The starting design is an antibody Fv modelled against immunity protein 10 of a polymorphic toxin system. Its heavy chain (HC) covers a hydrophobic patch of strands and nearby acidic loops, while its light chain (LC) rests against a helix and adjoining surface. All structures and outcomes here are computed, not measured.

Target: MAYRFTARVACGLDDPEADDCVMAGVAESEDAEAFSLLFMCDFEEPDAQEAALGLDTYCLVTPGQGTAYGCVREVVLDGDVLRVSLDPASLADLGLSDPVVEVLLRAPEAEVARMREVLPRILGHGRPDARPEAALPAPPPRG

Starting design: VH: QVQLVQSGAEVKKPGASVKVSCKAFGYGFNYMLLHWVRQAPGQGLEWVGWILLVFRLINYAQKFQGRVTMTRDTSISTAYMELSRLRSDDTAVYYCARVGVTFRSDPIWGQGTMVTVSS VL: DIQMTQSPSSVSASVGDRVTIACRASESIRFFLNWYQQRPGKAPQLLIYAFDFLASGVPSRFSGSGSGTDFTLTINSLQPEDFATYYCQQIKRIPWTFGGGTKLEIK

Predicted starting complex, target first:
């Protein structure tokens, strides 16, 4: 059964002079222990050492610093629901039991807009075979 | 480069609280994943918890749950760790550390803050 | 919690020696292992991340190896500045845990 949560905060960070990395994410709230999905990649292209360990792509970080690289298979925005489909092989590393996470977006519109601008850049980082098959806007009227 | 400067040494009695500050200089404060780690005299390193500063997403080690509070003030680029109901075995050097958000990034450590708990 | 067992707790060695330090995790941590050097009175400094990647500015005489649960830090041709305490750390999941440390002393 898909894990579902309501996100009340979002971020999109991509300024190499102000930020440590490229980051996009959503979280239930700013409260301690809130659930979150954080997508990250380096500003620079991966090197051979990173490729040798499978670190030559974006990563997804969940609460408890569960971390998996190149694990996103599909991202769809259907109205205000962000659906993220993950590689089942990555679930243990992420501390998840279902490969589908559905996020009801209730964060400020400006925050969501930034997340939407930055996320595709992250998901395209590094190895082409780690890119999601679809990262498209949802079909609008079927909701 | 980011530089982390911590507040000065503190001497406290058992039962009191201490609040250690960690001020960031340079870029990237709002986006840091900041860890707090302590080291008792002559002992090893012990993780206290972490805060993702942009969201104030926080995880505390279970040992400190209920006694530790991590906060930040983004207007002055400063993070805080407060530890309450102090006891003598809380005597330690407390470090803040920025661990890179990717696994390539070098961590940057503050200089440490000695907290001594004695009656 | 993932326990990290580090051995030996101390080692005496001479400049020019090769030293190995072992670290064992209570469960697989894949490649999520760091090594730190701490000189007396100083904050820890990262030597190795992702079990065998040298951190920026770290001399090539340091190397890491291992996988899964068993990891090794090797220092070839020991230098005077290498006399310090070394810690392994797992970052696979919270709580992050450290090995008990290995104090490297001059013989």
């Amino acid at each position: 059964m898909a894990y579902r949560f309501t996100a009340r905060v979002a971020c999109g960070l991509d300024d190499p002079e102000a930020d440590d990395c490229v980051m996009a994410g959503v979280a239930e709230s700013e409260d301690a222990e809130a659930f979150s999905l954080l997508f990250m990649c380096d500003f620079e292209e991966p090197d051979a050492q990173e490729a040798a360990l499978g670190l030559d792509t974006y990563c997804l970080v969940t609460p408890g610093q569960g971390t998996a690289y190149g694990c996103v298979r599909e991202v769809v925005l259907d109205g205000d629901v962000l659906r993220v489909s993950l590689d089942p092989a990555s679930l243990a590393d992420l501390g998840l039991s279902d490969p589908v996470v559905e996020v009801l977006l209730r964060a400020p519109e400006a925050e969501v807009a930034r997340m939407r601008e930055v996320l595709p850049r992250i998901l395209g980082h590094g190895r082409p075979d780690a890119r999601p098959e679809a990262a498209l806007p949802a079909p609008p009227p079927r909701g | 480069q980011v530089q982390l400067v911590q507040s000065g040494a503190e001497v406290k009695k058992p039962g009191a609280s201490v609040k250690v500050s960690c001020k960031a200089f340079g870029y990237g404060f709002n986006y840091m994943l900041l860890h707090w780690v302590r080291q008792a005299p002559g002992q090893g390193l012990e993780w206290v918890g972490w805060i993702l500063l942009v969201f104030r997403l926080i995880n505390y080690a279970q040992k400190f749950q209920g006694r530790v509070t991590m906060t930040r003030d983004t207007s002055i680029s400063t993070a805080y760790m407060e530890l309450s109901r102090l006891r003598s075995d809380d005597t330690a050097v407390y470090y803040c550390a920025r661990v890179g958000v990717t696994f390539r990034s070098d961590p940057i450590w503050g200089q440490g803050t000695m907290v001594t708990v004695s009656s | 919690d993932i326990q990290m067992t580090q051995s030996p707790s101390s080692v005496s060695a001479s400049v020019g020696d090769r030293v190995t330090i072992a670290c064992r995790a209570s469960e697989s941590i894949r490649f999520f292992l760091n090594w730190y050097q701490q000189r007396p009175g100083k904050a820890p400094q990262l030597l190795i991340y992702a079990f065998d990647f040298l951190a920026s500015g770290v001399p090539s005489r340091f190397s890491g190896s291992g996988s899964g649960t068993d990891f090794t830090l090797t220092i070839n041709s020991l230098q005077p500045e290498d006399f310090a305490t070394y810690y392994c750390q797992q970052i696979k999941r919270i709580p992050w845990t450290f090995g008990g440390g290995t104090k490297l002393e001059i013989k």

Numbering is sequential along each chain, and binder residues are marked HC or LC. HC Leu52, Phe55 and Val101 lie on the target's strands, and LC Phe51 and Phe53 meet its helix at Leu53. Salt bridges join HC Arg98 to target Asp20, HC Arg104 to target Asp47 and Glu50, and LC Arg30 to target Asp93. Each mutant is built on the template, the best design so far.

## HC F55V

HC Phe55 lies against target Val9, Ala10, Cys11, Ala27 and Leu38. In the prediction, the F55V mutant looks like a worse binder than the template. No reliable bound arrangement emerges, but valine is probably too short to cover this broad hydrophobic patch.

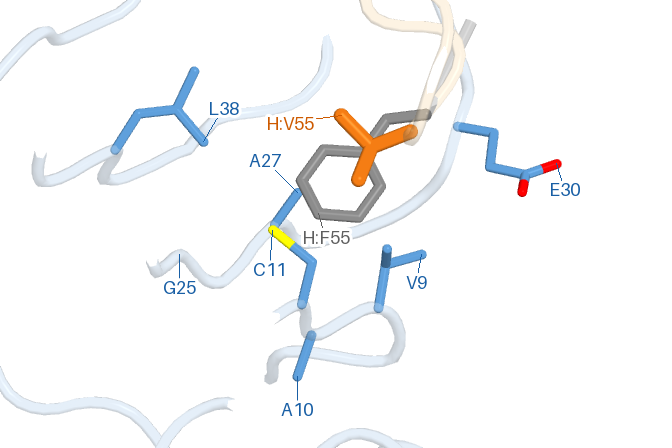
HC F55V beside target Val9, Cys11, Ala27 and Leu38, with the old side chain gray, the new one orange and target residues blue. In every panel, a dashed line is a polar contact in that particular model; only those that persist from model to model count as bonds in the text.

## LC D52Y

LC Asp52 only grazes target Gln49 and Leu53. Computed scoring places D52Y level with the template, which is retained. The tyrosine finds no stable partner, which may explain why its extra surface brings no benefit.

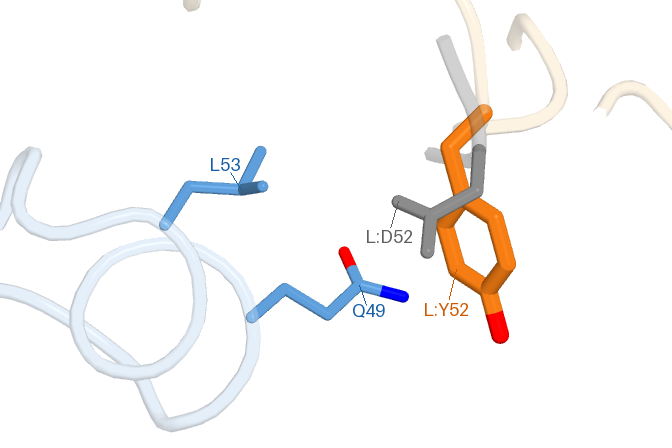
LC D52Y beside target Gln49 and Leu53.

## HC R56N

HC Arg56 makes marginal contact with target Glu30. The R56N change seems to do nothing for predicted binding and is set aside. The asparagine settles against Glu30, which also gains a salt bridge from HC Arg72. These gains may be offset as HC Leu57 leaves target Ala27 and HC Ile58 loses its backbone hydrogen bond to target Glu33.

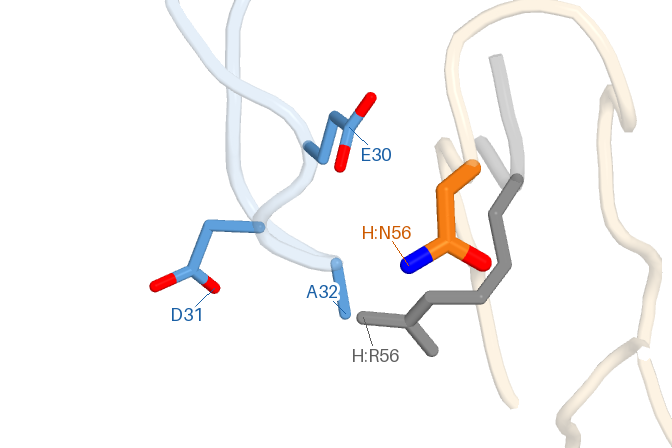
HC R56N beside target Glu30, Asp31 and Ala32.

## LC F31Y

LC Phe31 rests on target Leu55. Set against the template, F31Y is indistinguishable in predicted binding and is not kept. Tyrosine holds the Leu55 contact and also reaches target Leu53, suggesting that either ring suits these leucines.

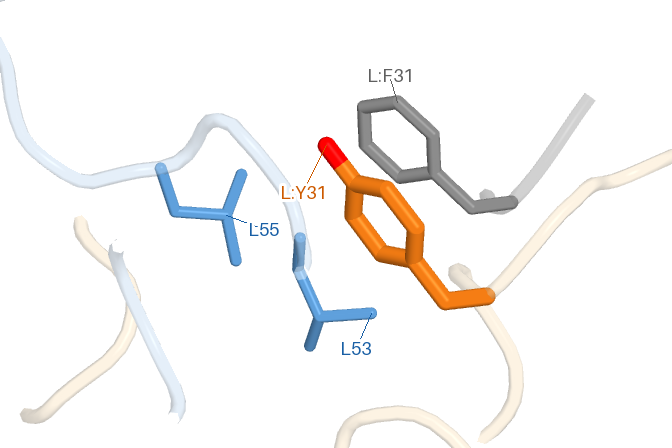
LC F31Y beside target Leu53 and Leu55.

## HC V101N

HC Val101 sits against target Met40. As modelled, V101N looks like a poorer binder than the template. The mutant cannot be placed on the target with confidence. A plausible cause is the cost of burying a polar amide against methionine.

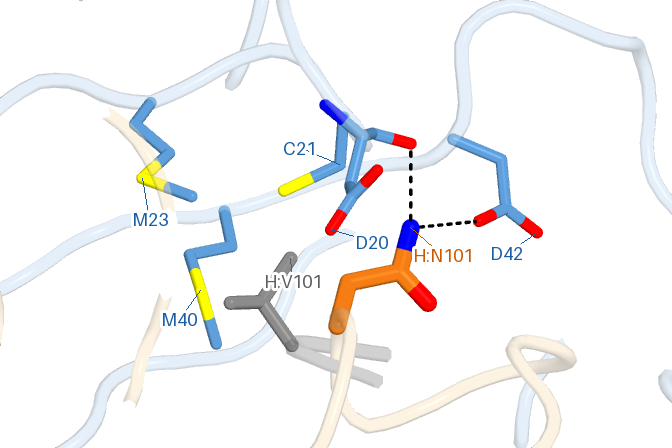
HC V101N beside target Cys21, Met23 and Met40.

## LC D52Y+I94V

LC Asp52 skirts target Gln49 and Leu53, while LC Ile94 lies against target Gly64 and shares a backbone hydrogen bond with it. The prediction ranks D52Y+I94V alongside the template, so neither mutation is adopted. The tyrosine now engages Gln49 and Leu53, but the valine loses the hydrogen bond and only brushes target Gly64 and Gln65. Gains and losses may cancel.

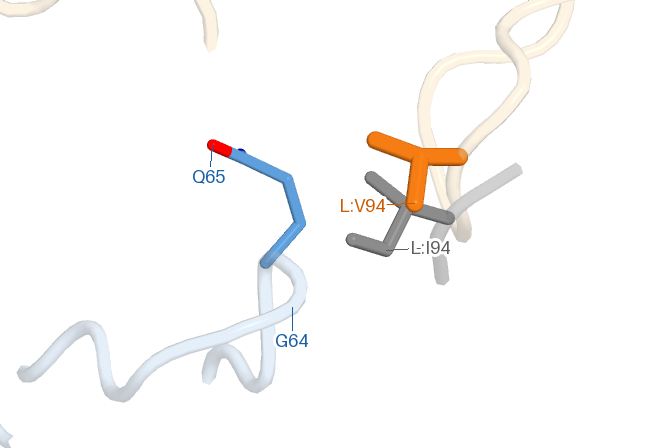
LC I94V beside target Gly64 and Gln65.

## HC R56T

HC Arg56, just within reach of target Glu30, becomes threonine. The change appears to leave predicted binding as it is, and the template stands. Threonine touches Glu30 just as lightly, suggesting that the arginine's charge contributes little.

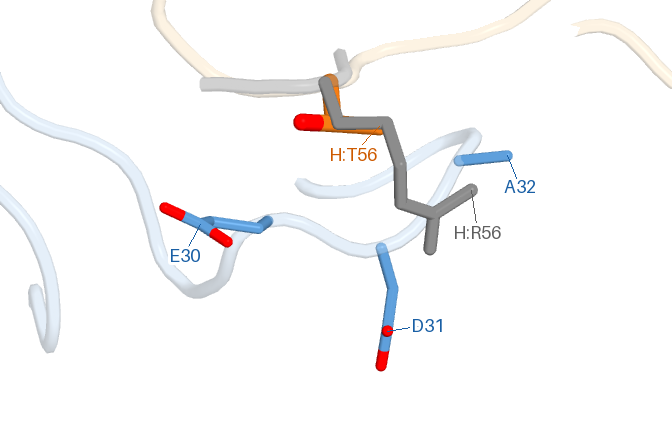
HC R56T beside target Glu30, Asp31 and Ala32.

## HC R56Y

The same HC Arg56, near target Glu30, becomes tyrosine. Compared with the template, R56Y has inferior predicted binding. There is no dependable model of its contacts. Since flexible arginine and smaller polar residues are tolerated, a bulky, rigid ring may fit poorly beside this loop.

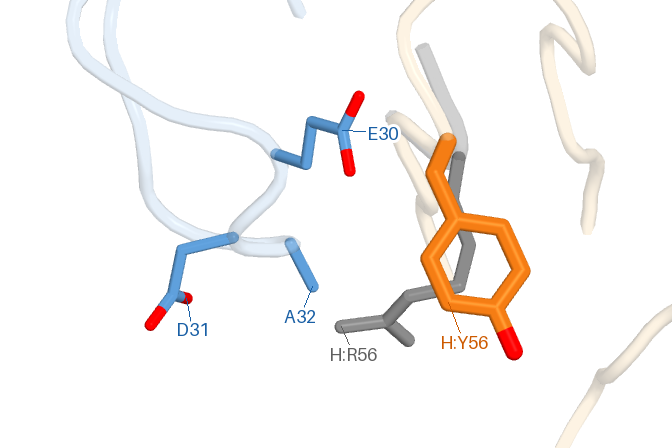
HC R56Y beside target Glu30, Asp31 and Ala32.

## HC Y31Q

HC Tyr31 contacts target Leu13, Ala18 and Asp19. In the prediction, Y31Q looks like a better binder and becomes the template. Glutamine keeps Leu13 and Asp19, reaches target Cys21 and Met23, and hydrogen-bonds to the backbone of target Asp20 and Cys21. Its slender side chain probably brings an amide to backbone groups that the ring cannot satisfy.

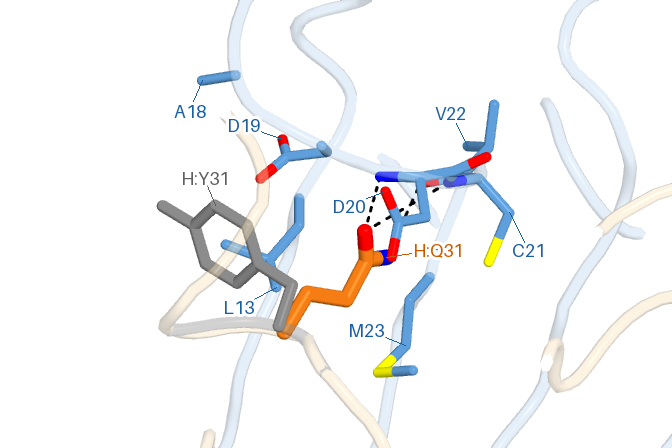
HC Y31Q beside target Leu13, Asp19, Asp20, Cys21 and Met23.

## HC R56N+F103Y

HC Arg56 lightly touches target Glu30, and HC Phe103 lies on target Glu50 and Leu55. Computed scoring puts R56N+F103Y above the template, and both mutations are carried forward. HC Asn56 again meets Glu30, and the HC Arg72 salt bridge reappears, while HC Tyr103 retains Leu55. R56N alone is neutral on the earlier template and F103Y is never tested alone, so neither can be given sole credit.

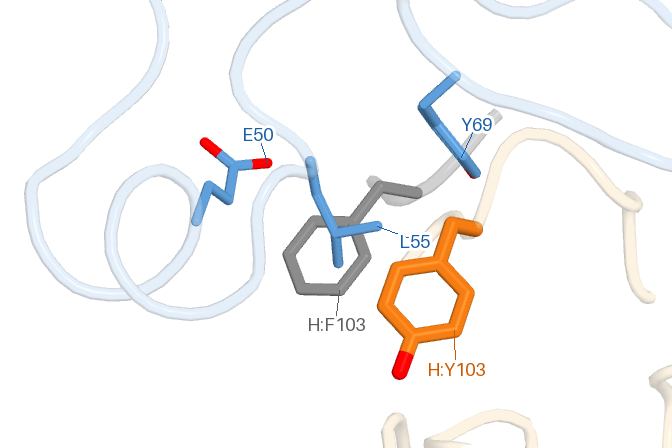
HC F103Y beside target Glu50, Leu55 and Tyr69.

## LC F53R

LC Phe53 leans on Gln49 and Leu53 of the target helix. The F53R change seems to hurt predicted binding. Arginine forms a salt bridge with target Asp47 and a hydrogen bond with Gln49, but gives up Leu53, and the HC Arg72 salt bridge is lost. The new polar contacts probably fail to repay the lost hydrophobic packing.

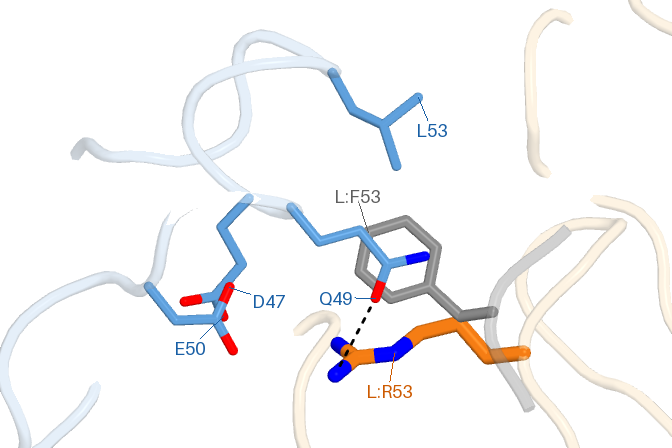
LC F53R beside target Asp47, Gln49, Glu50 and Leu53.

## HC Y103K

HC Tyr103 rests against target Leu55. When Y103K is set against the template, its computed binding is weaker. Yet lysine keeps Leu55, hydrogen-bonds to its backbone and forms salt bridges with target Asp42 and Glu50. The contacts do not explain the result, though stripping water from a charged group may cost more than these bonds return.

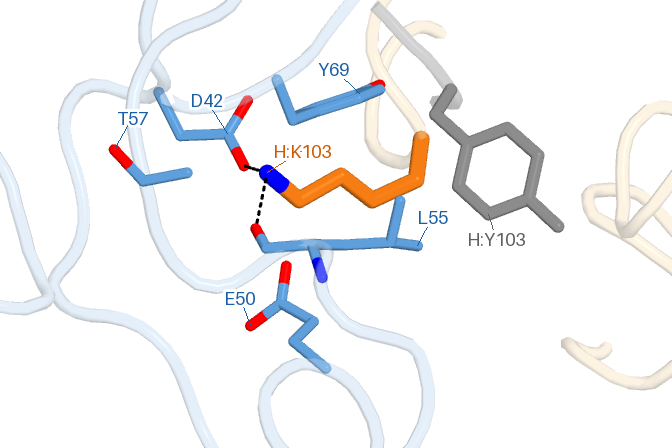
HC Y103K beside target Asp42, Glu50 and Leu55.

## HC Y27F

HC Tyr27 contacts target Ala18 in the current template. Y27F looks like a worse binder in the model. Phenylalanine scarcely reaches Ala18, and HC Gln31 no longer lies against target Cys21. The hydroxyl may help seat the ring beside this acidic loop, although no specific hydrogen bond is evident.

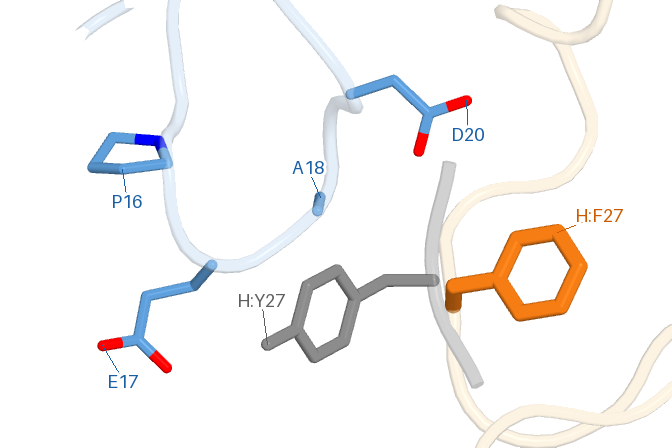
HC Y27F beside target Pro16, Glu17, Ala18 and Asp20.

## HC G28A

HC Gly28 shares a backbone hydrogen bond with target Ala18. The prediction places G28A below the template. The bond disappears, and alanine only skims target Ala18 and Asp20. Even a methyl group may prevent the close approach or backbone shape that glycine allows.

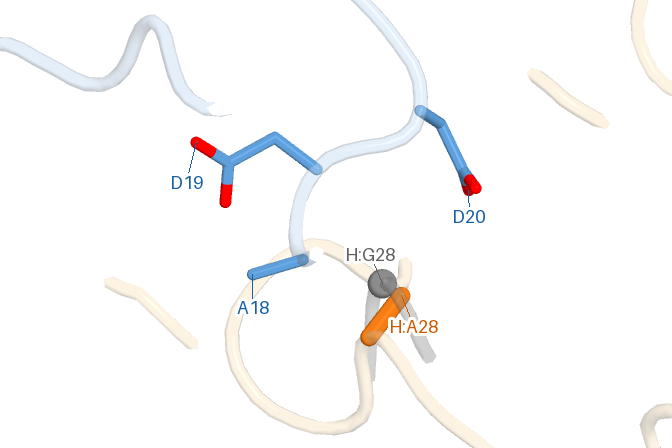
HC G28A beside target Ala18, Asp19 and Asp20.

## HC L57N

HC Leu57 now sits loosely near target Ser29, Asp31, Ala34 and Ser36. The L57N change seems to help predicted binding and is kept. Asparagine hydrogen-bonds to Ser36 and the Asp31 backbone, while HC Asn56 and Ile58 gain bonds to the backbone of target Glu30 and Ala32, respectively. An amide likely suits this polar rim better than a poorly packed leucine.

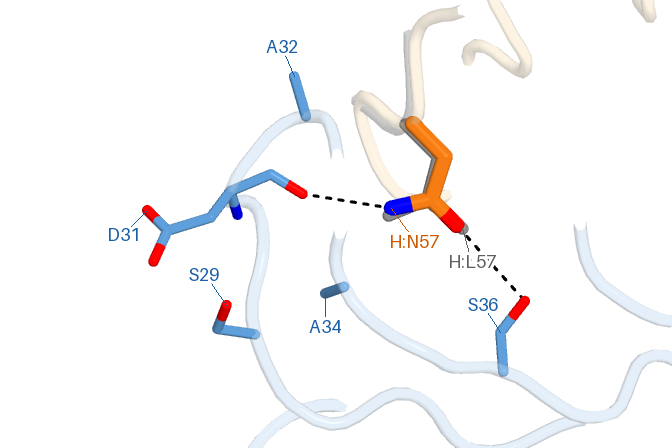
HC L57N beside target Ser29, Asp31, Ala32, Ala34 and Ser36.

## The resulting design

The best design carries HC Y31Q+R56N+L57N+F103Y with an unchanged LC. Its predicted binding ranks far above that of the starting design, and its interface is modelled with confidence.

Final design: VH: QVQLVQSGAEVKKPGASVKVSCKAFGYGFNQMLLHWVRQAPGQGLEWVGWILLVFNNINYAQKFQGRVTMTRDTSISTAYMELSRLRSDDTAVYYCARVGVTYRSDPIWGQGTMVTVSS VL: DIQMTQSPSSVSASVGDRVTIACRASESIRFFLNWYQQRPGKAPQLLIYAFDFLASGVPSRFSGSGSGTDFTLTINSLQPEDFATYYCQQIKRIPWTFGGGTKLEIK

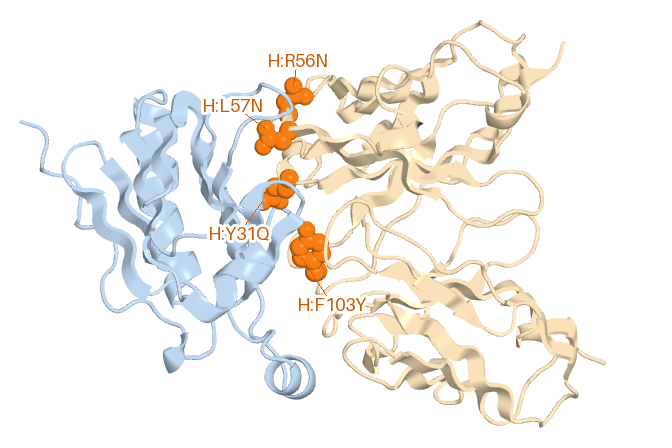
The final complex, with the target pale blue, the binder pale orange and side chains that differ from the start as orange spheres.

The predictions favor a hydrophobic centre, with a large ring at HC 55 over target Val9, Cys11, Ala27 and Leu38, and a nonpolar residue at HC 101 against target Met40. They also favor aromatic residues at LC 53, on the helix, and at HC 103, which ends up against target Gln65 and Thr67. At the rim, they favor amides at HC 31 and 57 that bond to the target's loop backbone, along with tyrosine at HC 27 and glycine at HC 28. HC 56 accepts several polar residues, and asparagine there accompanies a salt bridge from HC Arg72 to target Glu30.

They disfavor shrinking HC Phe55, making HC Val101 polar, removing the hydroxyl of HC Tyr27, enlarging HC Gly28 or placing a ring at HC 56. Although the target is acidic and pairs with several binder arginines, trading the aromatic residue at LC 53 or HC 103 for a positive charge weakens predicted binding even when new salt bridges form.